# Side-chain requirements at a nanobody interface with UspA

The target was universal stress protein A (UspA): MNKKKILVPIDGTERSMHSLEFIKGIFKKDEVEVEIMNVKELVFIDGISLAEEIKNSENLGRRILDKAAEIMGEYDVKVHFTFGYPGDEIIRKAKEDNVDFIVMTKSTKKGLTRMIGSVTASVVKQAKCIVMIVPE

The starting binder was a 119-residue nanobody: QVQLQESGGGLVQAGGSLRLSCAASGSTSGIFVMGWYRQAPGKEREFVAAIISNGFAIYRDSVKGRFTISRDNAKNTVYLQMNSLKPEDTAVYYCAALRRDPGHLYMYWGQGTQVTVSS

Computed backbone of the complex, before any changes:
Amino acid sequence: MNKKKILVPIDGTERSMHSLEFIKGIFKKDEVEVEIMNVKELVFIDGISLAEEIKNSENLGRRILDKAAEIMGEYDVKVHFTFGYPGDEIIRKAKEDNVDFIVMTKSTKKGLTRMIGSVTASVVKQAKCIVMIVPE
Amino acid sequence: QVQLQESGGGLVQAGGSLRLSCAASGSTSGIFVMGWYRQAPGKEREFVAAIISNGFAIYRDSVKGRFTISRDNAKNTVYLQMNSLKPEDTAVYYCAALRRDPGHLYMYWGQGTQVTVSS
């Protein structure tokens, strides 16, 4: 049986988790292999050591991915955390793993979700596979 | 135990270029970030640039567009290409590496290399 490979970028907001519920609503667990990814754009913050910022970012990413994996329940799930520019890393991972679909939200909430809005646009422009945009 | 050896410092005219190198040796398994800090006389050591093992780089704002950091993971070596140098870039440049051990991040420092930019 040839399962479909789905890449699901998330940022830890409730809206990004809607992509997971969307998948559960349209695919059966034996039809898909889901890879959930979180990308942190590491920046220099004055007054915080780089080592501390990296550790905090990785710990937060792990918690986000663990929560997302719990939402998927018995689905075949892998998790992936990395540093980088989200659009670039999503496209790189999709190519590396030869995914069939990218599923992401179009959310544009202020702060980090504003960055995800531009990330969605970048992914749609560059992807070589089907990109599914979950409206909310 | 990690040892860091910088090279490539020197004296250069404003507008010029230098390329710094830093090679890591010793217990290099687990090094996932390498980078550069600098310290001018009478000032605190400040972050310049760092690069993660996956190639993602971060820069201090004042050097973006002028400095480029790169990494050869096989050689555990980081490079800093410094272009359009200004007198305010004059400092001792220190290589830094972060090694991940279970539950801990360890920061290692080189001895430093002098970069002097004359007017």

The site combined a largely nonpolar strand-and-loop surface of UspA, including Leu42, Phe44, Phe83 and Tyr85, with a helix bearing Leu50, Ala51, Ile54 and Glu58. The nanobody's second complementarity-determining region (CDR2) lay against the former, while CDR1 and CDR3 met the helix. All structures and effects on binding described here were a prediction model's presumably reasonable guesses, and none was measured.

Each step changed the best design so far, called the parent. Numbering is sequential along each chain and follows no antibody scheme. Residues belong to the binder unless assigned to UspA or the target.

## The charged contacts along the helix

The first step put isoleucine in place of Phe32, which rested on target Ile54, and alanine in place of Arg100, which formed a salt bridge with target Glu58. The variant was a poorer predicted binder and was dropped. It could not be placed reliably on UspA, and the effects of the two changes could not be separated.

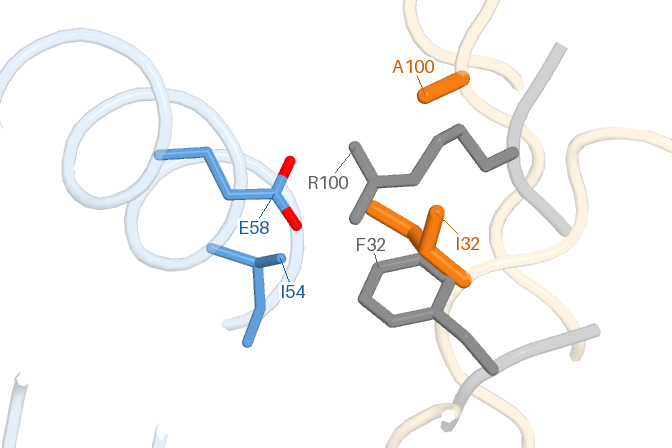
Isoleucine in place of Phe32 and alanine in place of Arg100 near target Ile54 and Glu58, with old side chains gray, new ones orange and target residues blue. These views use one predicted model apiece and draw its polar contacts as dashes; only those that persist from model to model count as bonds in the text.

Next came aspartate in place of His104, a CDR3 residue without a consistent target contact. The modelled interface improved, and the change was kept. Asp104 formed a salt bridge with target Lys55, so the gain probably came from giving that positive charge a partner.

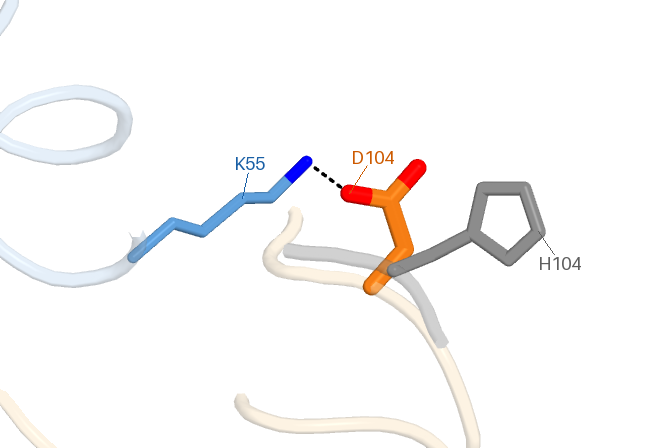
Aspartate in place of His104, beside target Lys55.

Tyrosine in place of Arg100, the partner of target Glu58, was then tried alone. This design scored far below the parent and had no dependable binding position. Tyrosine can donate a hydrogen bond but lacks arginine's positive charge, which suggested that the ion pair helped anchor CDR3.

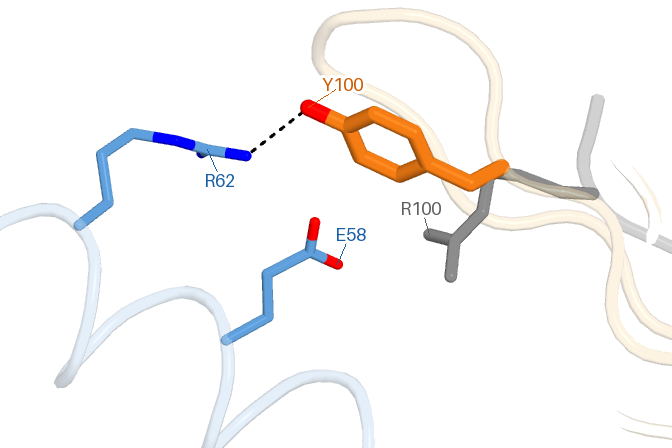
Tyrosine in place of Arg100, with target Glu58 and Arg62.

## CDR2 around target Phe83, and the CDR3 loop

The fourth step combined tyrosine in place of Phe56, which lay against target Leu42, Phe83, Gly84 and Tyr85, with tyrosine in place of Arg100, opposite target Glu58. The result was a much poorer predicted binder, with an uncertain orientation. Since the change at position 100 had been very harmful alone in the model, little could be learned about Tyr56.

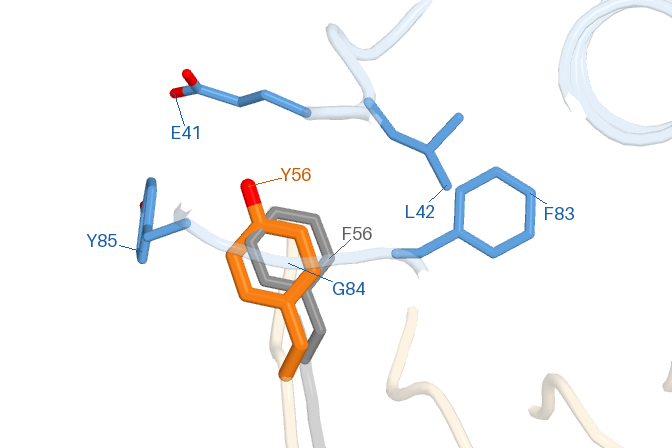
Tyrosine in place of Phe56, among target Glu41, Leu42, Phe83, Gly84 and Tyr85.

Asparagine in place of Phe56 altered the same contact with target Leu42 and Phe83 through Tyr85. It was predicted to be harmful. Asn56 instead made hydrogen bonds to target Glu89 and Arg92, which apparently did not repay the loss of a broad ring covering nonpolar surface.

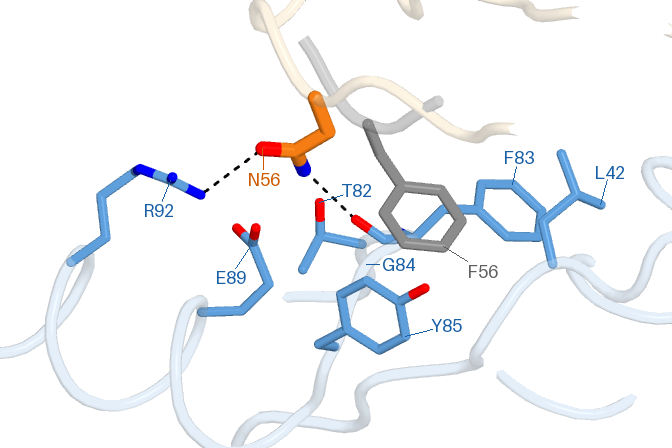
Asparagine in place of Phe56, with target residues including Leu42, Phe83, Tyr85, Glu89 and Arg92.

The sixth step introduced phenylalanine in place of Asn54, tyrosine in place of Arg100 and aspartate in place of Leu105. Asn54 had hydrogen-bonded to target Thr82 and the backbone of target Phe83, Arg100 had paired with target Glu58, and Leu105 had touched target Ala51 and Ile54. By the model, the variant was far less likely to bind. No trustworthy arrangement emerged, and the presence of Tyr100 again obscured the other changes.

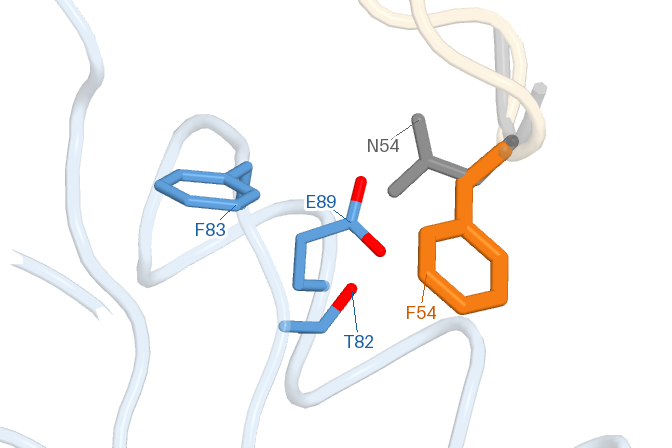
Phenylalanine in place of Asn54, superimposed on the parent's pose near target Thr82, Phe83 and Glu89.

Aspartate in place of Gly103 and isoleucine in place of Tyr106 changed two CDR3 residues that made no regular contact with UspA. The pair scored above the parent and was carried forward. Neither new residue engaged the target consistently, so the contacts did not explain the gain.

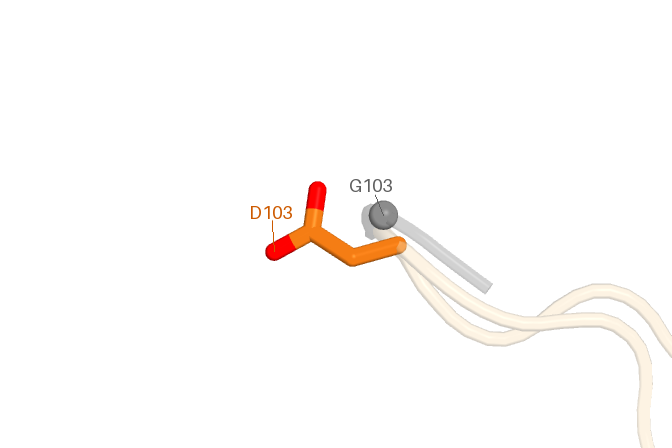
Aspartate in place of Gly103, with no target residue near enough to be drawn.

The eighth step put arginine in place of Asn54, which bonded to target Thr82 and Phe83, and proline in place of Arg100, which paired with target Glu58. The modelled interface deteriorated sharply. Arg54 formed salt bridges with target Glu89 and Glu96 but lay against the like-charged target Arg92. Pro100 held no stable contact, while Phe56 gained one with target Glu41. The new ion pairs seemingly could not offset the repulsion and the lost interactions, although neither change was isolated.

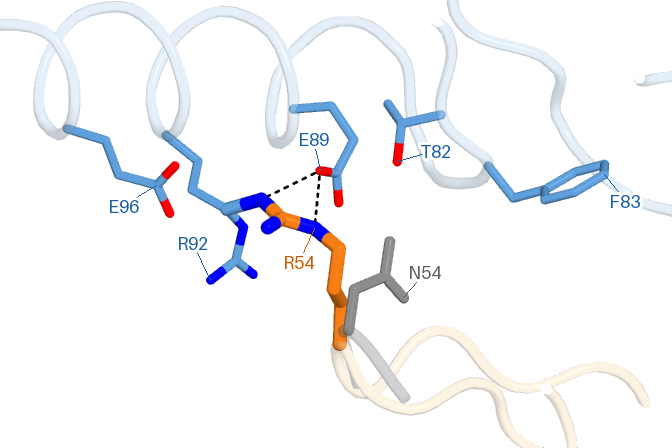
Arginine in place of Asn54, with target Thr82, Phe83, Glu89, Arg92 and Glu96.

Three CDR2 changes followed: proline in place of Ile52, tyrosine in place of Phe56 and leucine in place of Ile58. All the old residues touched target Leu42, with Ile52 also reaching target Phe83, and Phe56 target Phe83 through Tyr85. The combination was predicted to be very harmful. Pro52 lost steady contact, whereas Leu58 stayed on target Leu42. Tyr56 exchanged target Phe83 for Glu41 and hydrogen-bonded to the backbone of target Leu42, and Asn54 switched from target Thr82 to Glu89. Uncovering target Phe83 was a plausible cause, but no single change could be blamed.

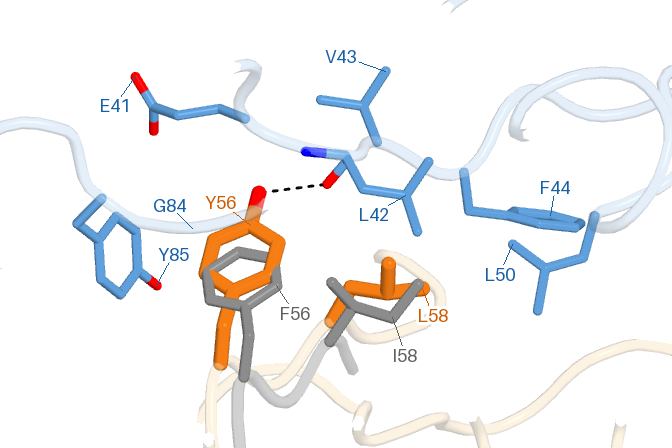
Tyrosine in place of Phe56 and leucine in place of Ile58, near target Glu41 through Phe44, Leu50, Gly84 and Tyr85.

## The helix face around target Ala51

The tenth step tested valine in place of Leu105, which by then lay across target Ala51, Ile54 and Lys55. The variant scored below the parent. Val105 reached only target Ala51, and Phe32 lost a contact with target Phe83. The shorter side chain was probably unable to span the helix face.

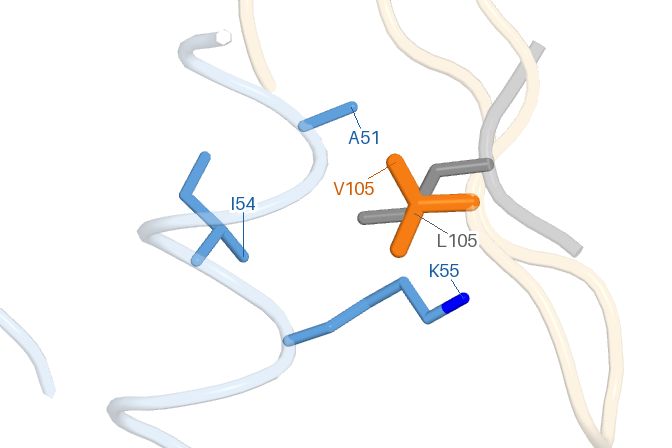
Valine in place of Leu105, facing target Ala51, Ile54 and Lys55.

Valine in place of Ile58, isoleucine in place of Leu98 and arginine in place of Asp104 were tried together. In the parent, Ile58 touched target Leu42 and Leu98 target Ala51, while Asp104 now only grazed target Lys55. This design was a poorer predicted binder. Val58 added target Phe44, Ile98 added target Leu50 and Phe56 added target Glu41, but Arg104 found no lasting partner. Reversing the charge near target Lys55 may have outweighed the extra packing, though it was not tested alone.

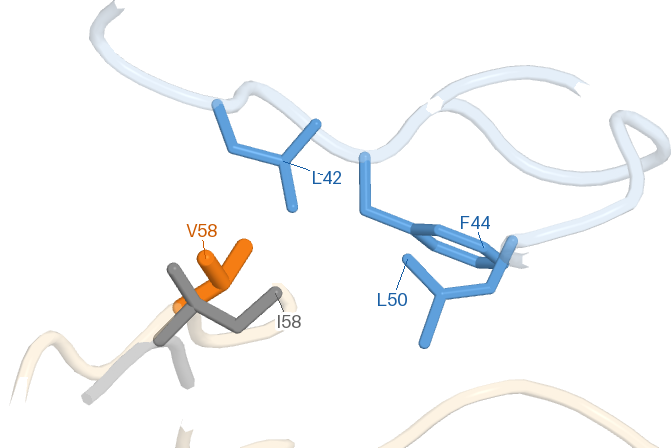
Valine in place of Ile58, with target Leu42, Phe44 and Leu50.

Glutamate in place of Leu98, a neighbour of target Ala51, came next. The model made this variant much less likely to bind. Glu98 still touched that alanine, Val33 gained target Ile54 and Ile58 gained target Phe44, but Leu105 lost target Ile54. A carboxylate against nonpolar surface probably paid for shedding water without finding a compensating charge.

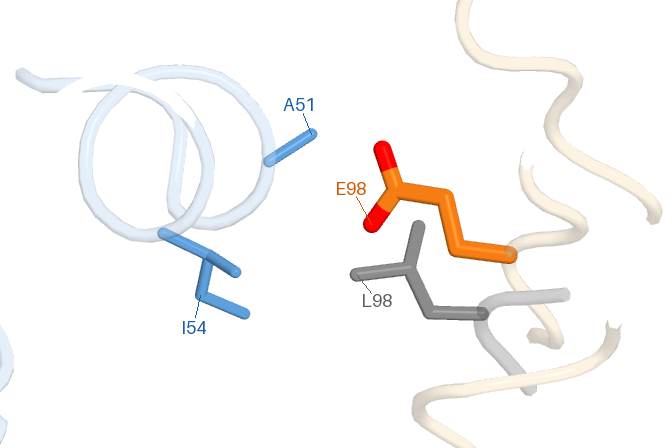
Glutamate in place of Leu98, near target Ala51 and Ile54.

## The surface between helix and strand

The thirteenth step put phenylalanine in place of Ile52, which contacted target Leu42 and Phe83. The change was predicted to be helpful and was retained. Phe52 kept those partners and also reached target Ile54, while Phe56 gained target Glu41 and Phe32 lost target Phe83. The larger ring appeared to join the nonpolar surfaces of strand and helix.

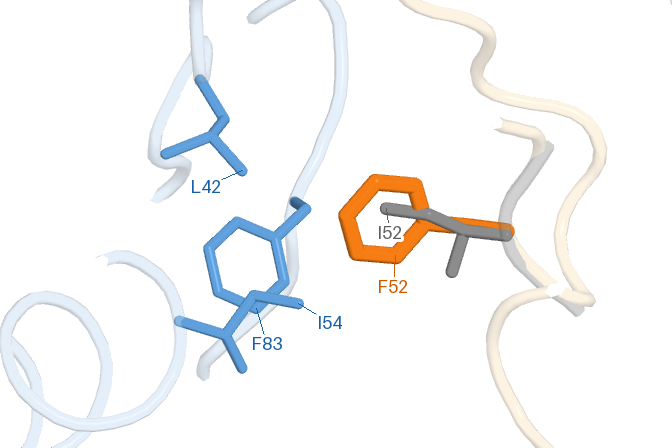
Phenylalanine in place of Ile52, among target Leu42, Ile54 and Phe83.

Isoleucine in place of Phe32 was then combined with proline in place of Ala57 and glutamine in place of Met107. Phe32 had rested on target Ile54, Ala57 had just brushed target Tyr85, and Met107 had no persistent contact. The variant was a better predicted binder and became the parent. Ile32 kept target Ile54, Pro57 settled against target Tyr85, and Gln107 remained unengaged. Val33 also gained target Leu50, and Ile58 target Val43 and Phe44. Broader nonpolar packing may have explained the gain, which belonged to the three changes as a set.

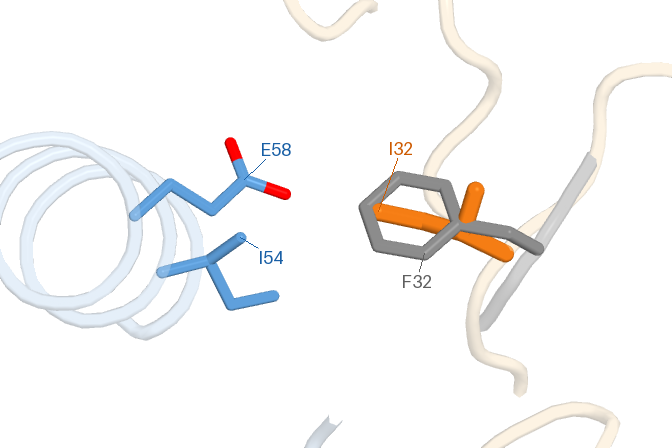
Isoleucine in place of Phe32, beside target Ile54 and Glu58.

The fifteenth step introduced isoleucine in place of Val33, which touched target Leu50, and tryptophan in place of Phe52, which met target Leu42, Ile54 and Phe83. The design scored far below the parent, and its placement on UspA was unresolved. Enlarging both side chains may have overfilled the space, although either change could have been responsible.

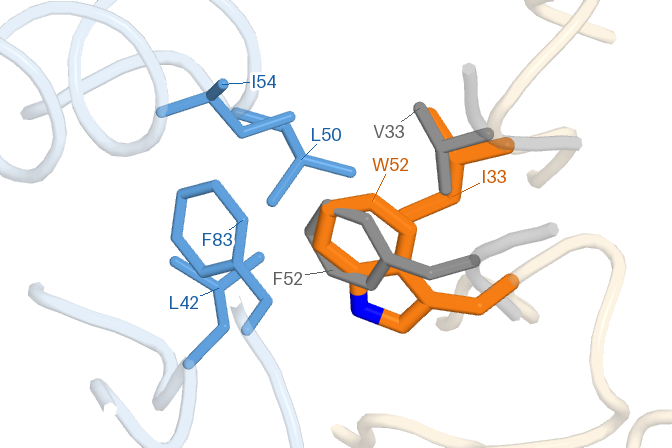
Tryptophan in place of Phe52 and isoleucine in place of Val33, with target Leu42, Leu50, Ile54 and Phe83.

## The interface as a whole

The best design came from the fourteenth step: QVQLQESGGGLVQAGGSLRLSCAASGSTSGIIVMGWYRQAPGKEREFVAAIFSNGFPIYRDSVKGRFTISRDNAKNTVYLQMNSLKPEDTAVYYCAALRRDPDDLIQYWGQGTQVTVSS

It differed from the start by Ile32, Phe52, Pro57, Asp103, Asp104, Ile106 and Gln107. It was a far better predicted binder, with a confidently modelled interface.

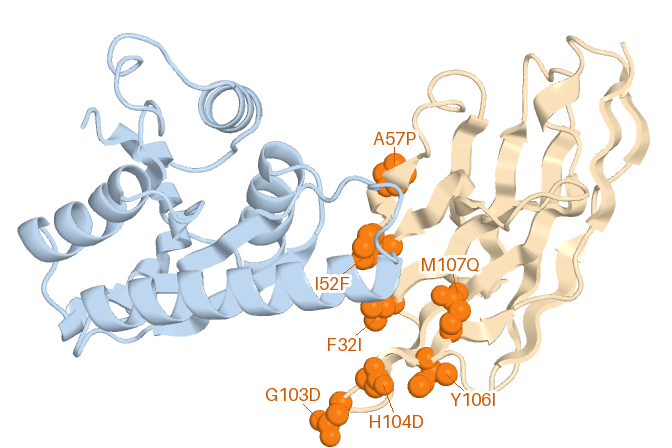
The final complex, with UspA pale blue, the nanobody pale orange and side chains that differ from the start as orange spheres.

The predictions favored a continuous nonpolar core: phenylalanine at position 52 bridging target Leu42, Ile54 and Phe83, phenylalanine at 56 covering the patch from target Leu42 to Tyr85, and leucines at 98 and 105 on the helix around target Ala51. Ile32, Val33, Phe47, Pro57 and Ile58 extended this surface, although their individual contributions were not established.

Around the core, the predictions favored complementary polar groups, notably arginine at 100 for target Glu58 and aspartate at 104 for target Lys55. Asn54 bonded to the backbone of target Phe83, and framework Arg60, never varied, paired with target Asp46. They disfavored replacing Arg100, putting a small polar residue at 56 or an acid at 98, and shortening Leu105. On the weaker evidence of combined changes, they also argued against proline or tryptophan at 52, bulky residues at 54 and a positive charge at 104.